The target is a BrxA/BrxB family bacilliredoxin from Bacilli.

Target sequence: MVYDSPIFLEIIQPMRKELTEIGFQELRSSDDVESAFAEKGITLCVVNSICGCAAGIARPAVAQAIAEGPKPDHMVTVFAGQDVEATQKARTYFKGYAPSSPSIAVLKDGNFVTLIERQQIEGHTTDDVKQKVQHALSQVQ

Starting nanobody, numbered sequentially along the chain: QVQLVESGGALVQPGGSLRLSCAASGFSIKGKIARWYRQAPGKEREWVAGMLPGSKYISYEDSVKGRFTISRDDARNTVYLQMNSLKPEDTAVYYCNVFNRDEYWGQGTQVTVSS

Co-folded model of the target and the binder:
């Protein structure tokens, strides 16, 4: 696969935009992740992906969850397979979890709290995953 | 300057209707999530309705479904809440909230539903 071809990057950009247009900050480097995950407050981190369950479930579920609340203080995202350095760095914080994408992490005051893994996303409804995100955010209030 | 201003709150009898407006100035609501909250005396502020940019997704708290309608006019920089079939339990100060990265709150508008 031509990973960085202009056509492939054009396919990726709408997937990034789904999150950035609603206020997610893309983290593109290891340093970006370190800075973002050190922030005080509640951080919601989406491990974005090209896969169908990211498009059909994870991204819509996250968007709908924040439309209803509760709101995290910081909303950030890493793109698995695209921003490899940033994704690998983020995963070093997700203690006790194997790498998976898409996935949705919650951190509080620089500390990892929980991860909604791919297996909790794939094969579930958008509403189910929305509620999982809302529950995770409410537990750290 | 930068602000959200709610209007349209009033005293109305049960079964009545009101339309709340939330006018933004100093920034654009286009591309932002819009929400309505309410706070009754002695209670915590509760979410009422929300919508994603471009009206891509709209959701309501269960007790207002079918009675309330959130809408937006990005060209007029305004968010609306149409409230029909009002009940005494809808009495509250209603707050407009708009955000994506920066978050904005209005000062609220009082809705009172009473005989």

All structures and binding effects described here were computed rather than measured.

## Mutant 1: CDR2 and CDR3

Y57N/S59P/F99S/N100D was predicted to make the nanobody far less sticky toward the target. In the starting design, binder Y57 and S59 both hydrogen-bonded to target E68, while F99 lay against target K71. The substitutions removed both hydroxyls and two aromatic rings, and the mutant could not be placed reliably. No single change could be blamed, and the starting design remained the baseline.

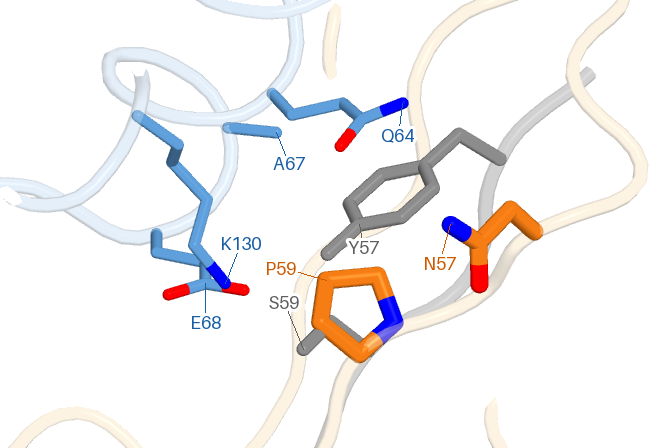
Y57N/S59P overlaid on the baseline pose near target Q64, A67, E68 and K130, with old side chains gray, new ones orange and target residues blue. In every panel, a dashed line is a polar contact in that particular model; a bond that most other predictions lack is treated as absent in the text.

## Mutant 2: R35K

Relative to the baseline, R35K was expected to bind far better. The CDR1 arginine had hydrogen-bonded to the backbone of target I66 and rested against A67. Lysine kept both contacts and also reached the backbone of G69, in the loop following that helix. Binder Y37 gained a hydrogen bond to the G69 backbone too, W47 met the same glycine, and R101 met target G23. The compact ammonium group probably fitted among the backbone carbonyls better than a broad guanidinium. This mutant became the baseline.

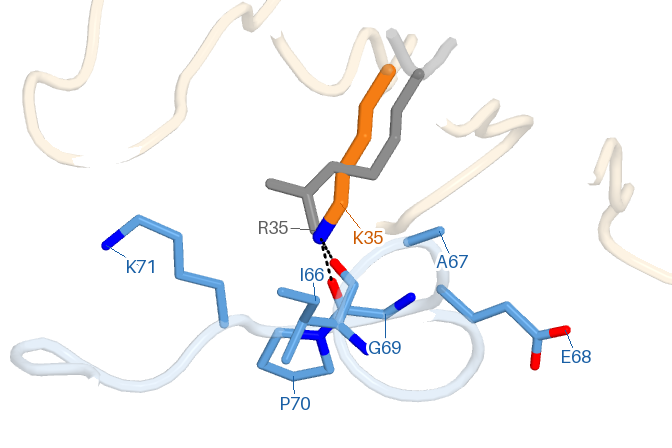
R35K beside the target segment from I66 to K71.

## Mutant 3: F99I

For F99I, the computed verdict was an improved binder. Both side chains at this CDR3 position lay against target K71. Elsewhere, binder I33 gained contact with target I22, while R101 left target G23. The smaller, branched residue may have let its neighbours settle more snugly, and it was carried forward.

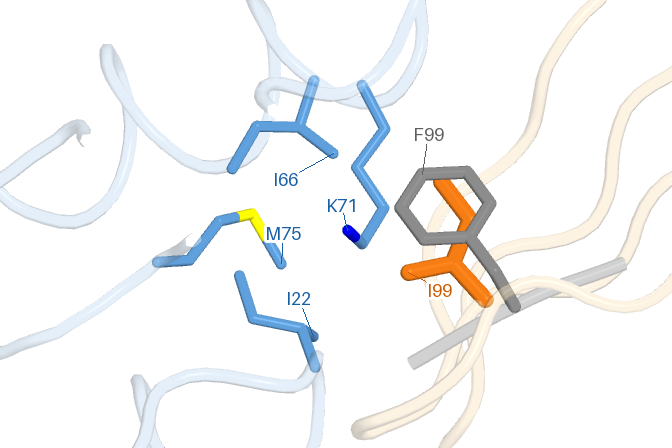
F99I with target I22, I66, K71 and M75.

## Mutant 4: K32Y

Between the baseline and K32Y, the better predicted binder was the baseline, by a wide margin. K32 in CDR1 had only grazed target E21, and tyrosine found no lasting partner. Losing a positive charge near a glutamate may have mattered, but such slight contact did not explain so large a drop.

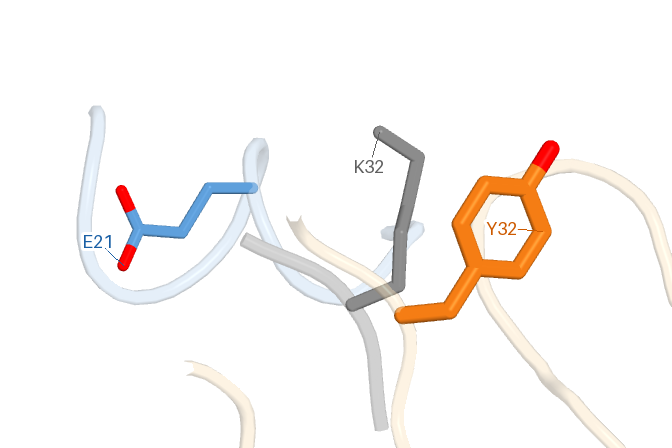
K32Y near target E21.

## Mutant 5: G31N

With G31N, the modelled interaction was essentially unaffected. The CDR1 glycine had just brushed target E21 and I22, whereas asparagine supplied a side chain that leaned on E21. This added contact brought no evident benefit alone, so the baseline kept glycine.

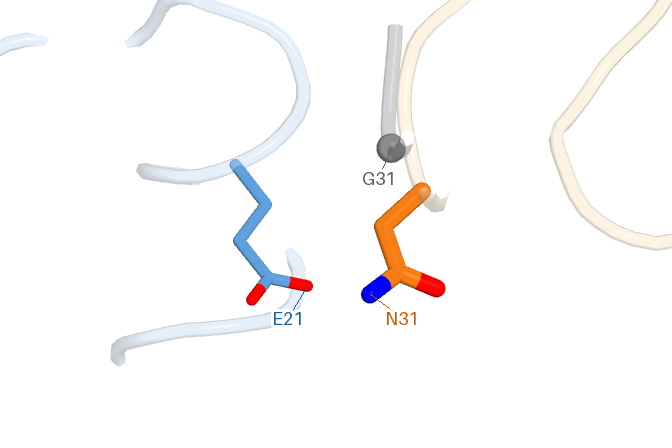
G31N beside target E21.

## Mutant 6: I33F

I33F greatly weakened the nanobody's predicted hold on the target. The CDR1 isoleucine had nestled against target I22, I66 and A67, a nonpolar patch formed by two helices. With phenylalanine, no dependable binding geometry emerged. The ring was suitably hydrophobic but was probably too bulky for the space.

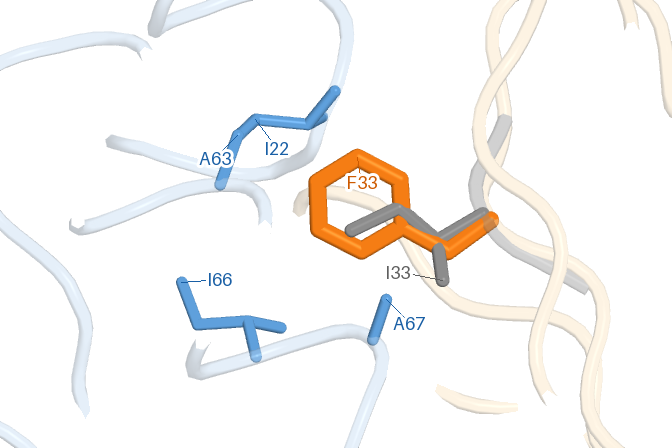
I33F superimposed on the baseline pose, among target I22, A63, I66 and A67.

## Mutant 7: I33L

Compared with the baseline, I33L was expected to bind far worse. Leucine still touched target I66 and A67 but lost I22. A new contact from binder P53 to target E21 and a salt bridge from binder E103 to target K71 did not compensate. Since leucine and isoleucine are the same size, the patch appeared to select for shape. I33 stayed.

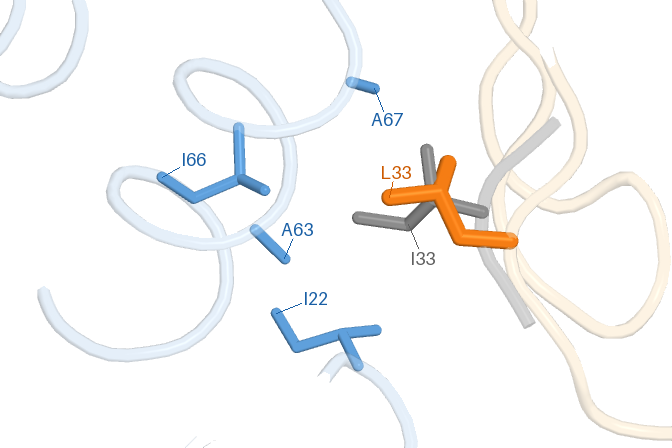
I33L with target I22, A63, I66 and A67.

## Mutant 8: CDR2 and CDR3

The prediction for M51F/Y57E/I99Q/N100S was a severely impaired binder. In the baseline, Y57 lay against target Q64 and E68 and hydrogen-bonded to E68 and K130, and I99 met target K71. Binder M51 and N100 made only glancing contacts. The mutant had no convincing placement. Putting a carboxylate beside target E68 was a plausible cause, although the four changes were not separated.

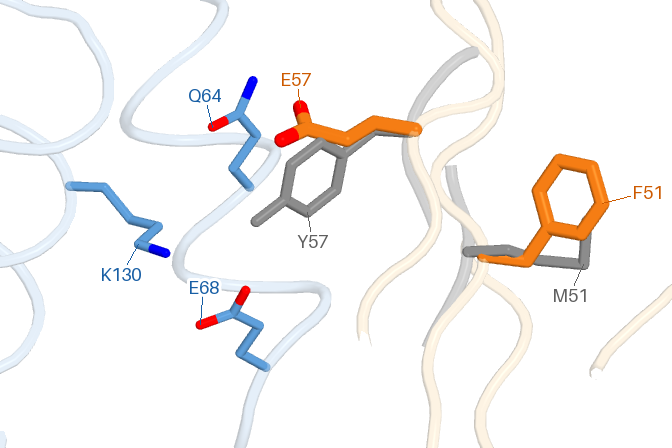
Y57E and M51F laid onto the baseline pose, with target Q64, E68 and K130.

## Mutant 9: L52V

Of the baseline and L52V, neither was clearly the better predicted binder. The CDR2 leucine had covered target A63 and A67. Valine touched A63 and Q64 instead, and binder I33 picked up A63. This helix face seemed to tolerate a smaller aliphatic residue by redistributing contacts. L52 was retained.

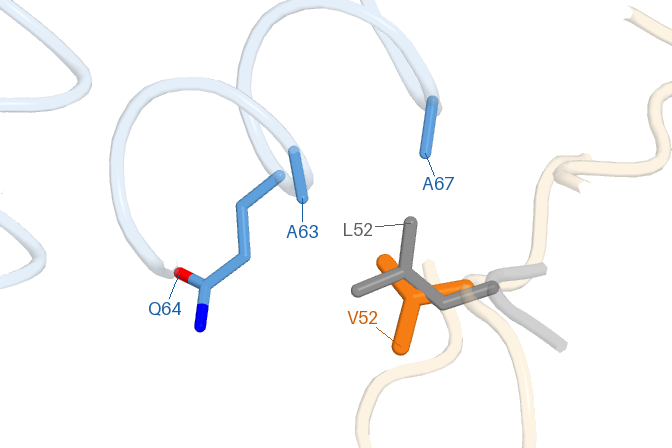
L52V against target A63, Q64 and A67.

## Mutant 10: CDR1

Under S28T/G31N/K32Y/A34V, the computed interaction was more favourable. Of the four new residues, only N31 touched the target consistently, at E21. Over in CDR3, N100 gained a hydrogen bond to the backbone of target E21 and a contact with I22.

Alone, G31N had been neutral and K32Y strongly unfavourable, so context evidently mattered. T28 or V34 may have reshaped CDR1 and shifted the adjoining CDR3, but neither was tested separately. All four substitutions entered the baseline.

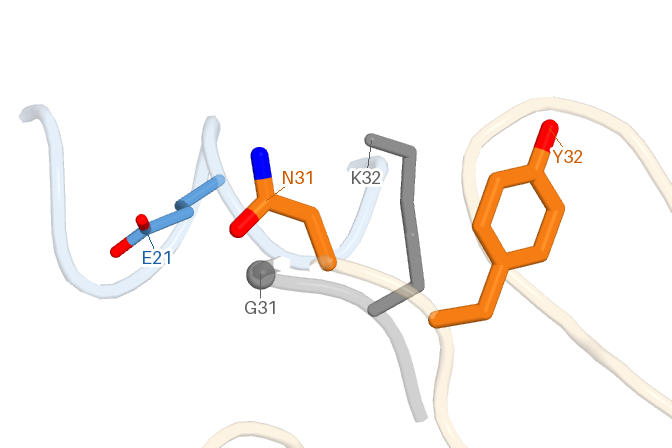
G31N and K32Y near target E21.

## Mutant 11: CDR1 and CDR3

N31G/I33V/K35R/I99L left the modelled nanobody much less adherent, with no trustworthy pose. Though mostly conservative, the substitutions disturbed four contacts at once: N31 with target E21, I33 with I66 and A67, K35 with the I66 and G69 backbone, and I99 with K71. Undoing the favourable R35K probably contributed to the loss.

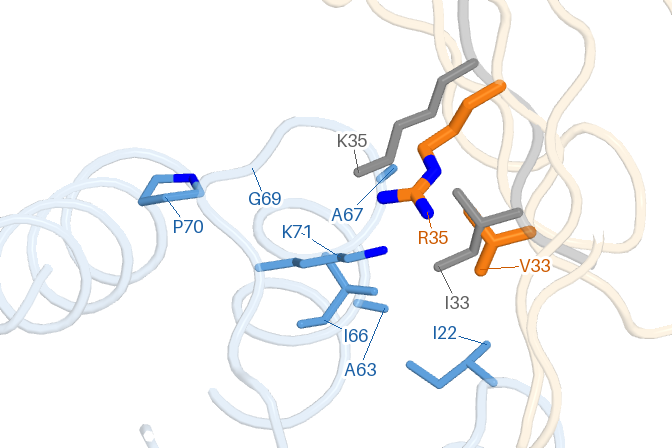
K35R and I33V with target I22, I66, A67 and G69.

## Mutant 12: R101K

Against the baseline, R101K was predicted to bind about equally well. The CDR3 arginine had rested on target Q25, whereas lysine only skimmed I22, G23 and K71. The Q25 contact therefore looked dispensable, at least while the positive charge remained. The baseline kept arginine.

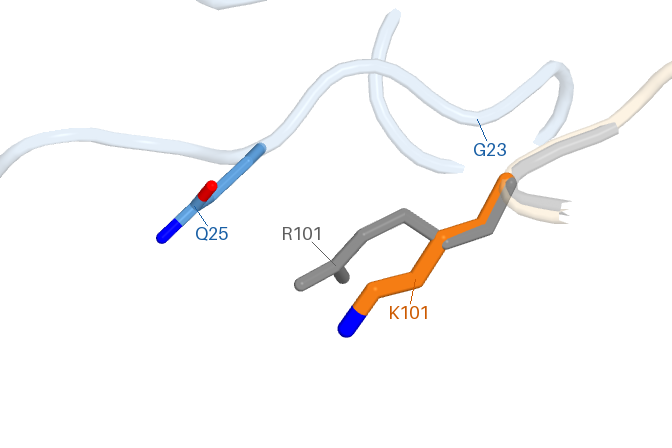
R101K near target G23 and Q25.

## Mutant 13: R101D

For R101D, the computed verdict was a greatly impaired binder, and no stable arrangement could be assigned with confidence. Loss of the target Q25 contact was an unlikely explanation, because lysine had given it up harmlessly. Charge reversal was more plausible, perhaps through repulsion from target E21, though the short aspartate could also have altered the loop.

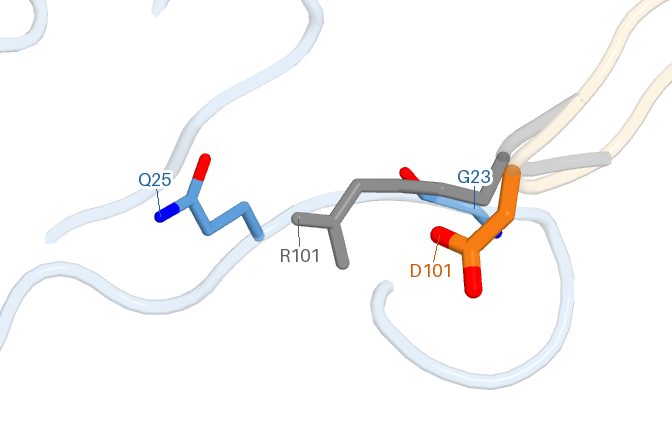
R101D overlaid on the baseline pose, with target G23 and Q25.

## Mutant 14: S59R

Between S59R and the baseline, the baseline was by far the better predicted binder. The CDR2 serine had hydrogen-bonded to target E68. Arginine still touched that glutamate, but lost the hydrogen bond and formed no salt bridge. Despite its complementary charge, it was probably too long to present its tip where the serine hydroxyl had been.

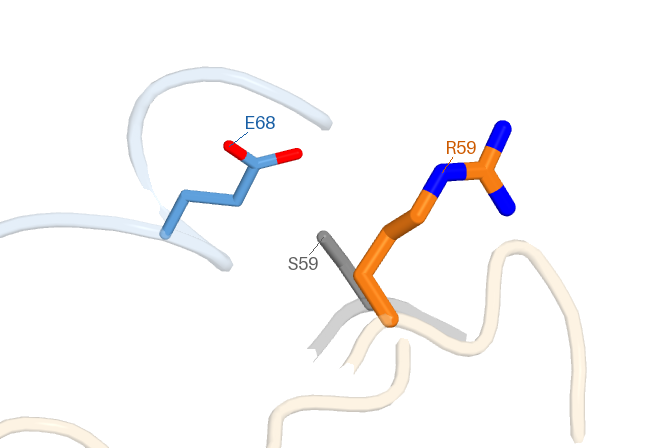
S59R beside target E68.

## Mutant 15: K35F

With K35F, the modelled interaction was strongly disfavoured, and the nanobody's position became uncertain. Lysine had donated hydrogen bonds to the backbone of target I66 and G69, which a phenyl ring cannot do. Phenylalanine would probably have crowded those carbonyls while leaving them without a partner.

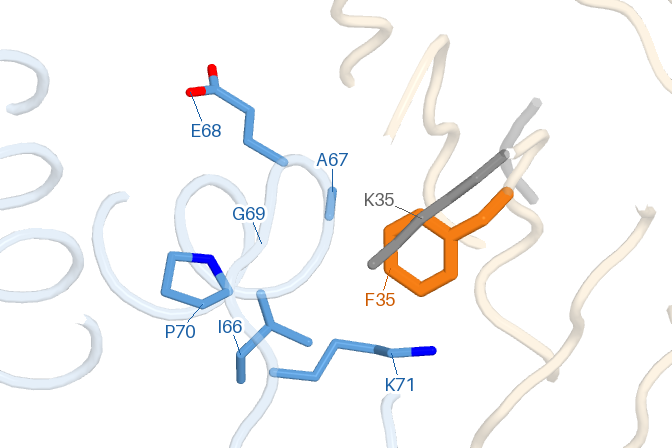
K35F beside target residues I66 through K71.

## Mutant 16: CDR2 and CDR3

P53Q/I99D/N100G/E103K sharply loosened the predicted grip on the target. Binder P53 and N100 had both touched target I22, with N100 also bonding to the E21 backbone, while I99 and E103 met target K71. No reliable complex emerged. Lost nonpolar packing, a more flexible CDR3 and a new positive charge near K71 could each have contributed.

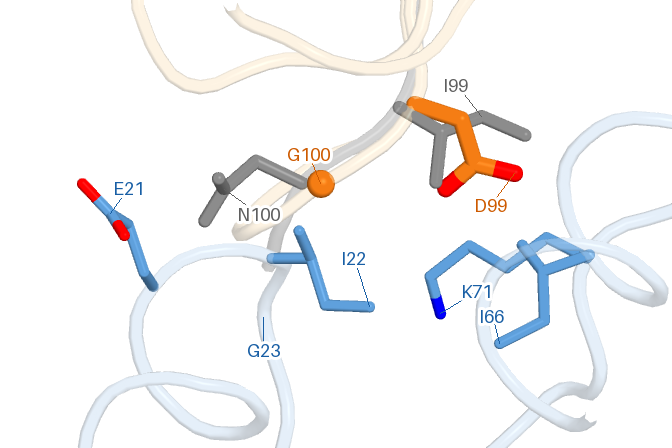
N100G and I99D superimposed on the baseline pose, with target E21, I22, G23, I66 and K71.

## Mutant 17: All three CDRs

Relative to the baseline, I33L/L52I/Y57M/I99T was expected to bind far worse, and its pose was unresolved. Binder I33, L52 and Y57 had lined the target helix from A63 to E68, with I99 at K71 beyond it. I33L had already been costly alone, and methionine could not replace the tyrosine's hydrogen bonds to target E68 and K130, but the share of each remained unknown.

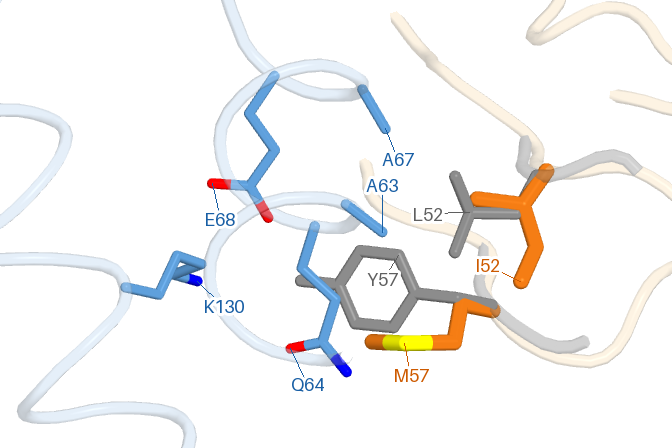
Y57M and L52I laid onto the baseline pose, with target A63, Q64, A67, E68 and K130.

## Mutant 18: CDR1 and CDR3

The prediction for T28S/N31G/I33V/I99F was a much poorer binder, with no well-defined placement. Three substitutions restored starting residues, removing the side chain that met target E21 and returning a ring to the position beside K71. Valine shortened the residue facing target I66 and A67. Both mutants containing I33V fared badly, but both also reversed earlier gains, so valine could not be singled out.

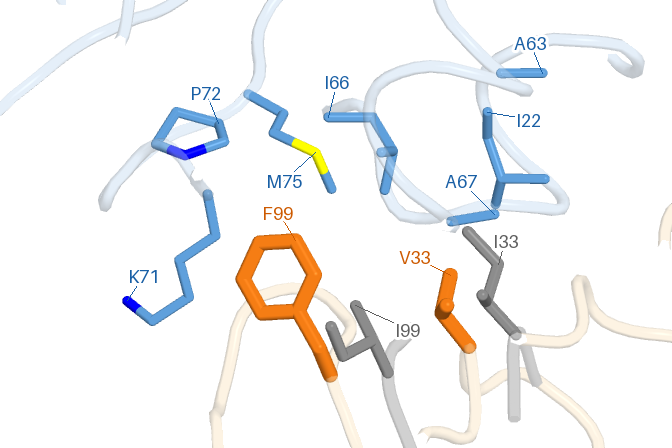
I99F and I33V with target I22, I66, A67, K71 and M75.

## What the target wants from a binder

The best design was mutant 10, which carried S28T/G31N/K32Y/A34V/R35K/F99I and was predicted to bind far better than the starting nanobody, with a confidently modelled interface.

Final sequence: QVQLVESGGALVQPGGSLRLSCAASGFTIKNYIVKWYRQAPGKEREWVAGMLPGSKYISYEDSVKGRFTISRDDARNTVYLQMNSLKPEDTAVYYCNVINRDEYWGQGTQVTVSS

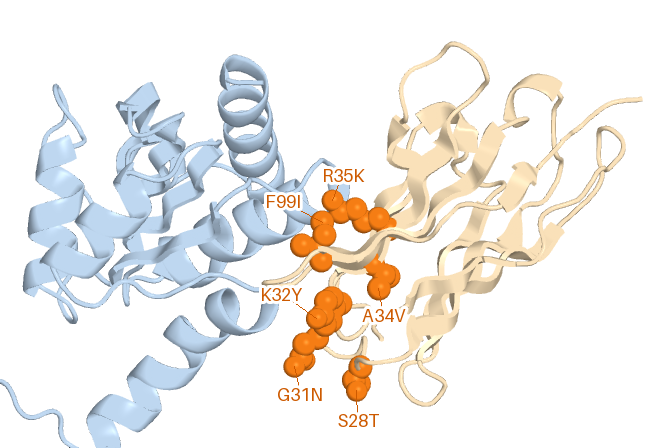
The final complex, with the target pale blue, the binder pale orange and side chains that differ from the start as orange spheres.

The predictions favoured a binder that fitted closely against the target helix at A63–E68 and satisfied the exposed backbone at its end. Binder position 35 did best with lysine, which bonded to target I66 and G69, supported by framework Y37 and W47. Position 33 preferred isoleucine against I66 and A67, whereas 52 accepted leucine or valine. Binder Y57 and S59 supplied hydroxyls to target E68, although Y57 was never changed alone.

On the other side of the site, isoleucine was preferred to phenylalanine at binder position 99, beside target K71. Binder N31, P53 and N100 covered target E21 and I22, with N31 improving the prediction only as part of the combined CDR1 change. Position 101 accepted either arginine or lysine.

The predictions argued against aromatic rings at 33 or 35, leucine at 33, arginine at 35 or 59, aspartate at 101, and K32Y without its accompanying substitutions. Side-chain shape and reach appeared to matter as much as chemical class, since even conservative exchanges produced large shifts in predicted binding.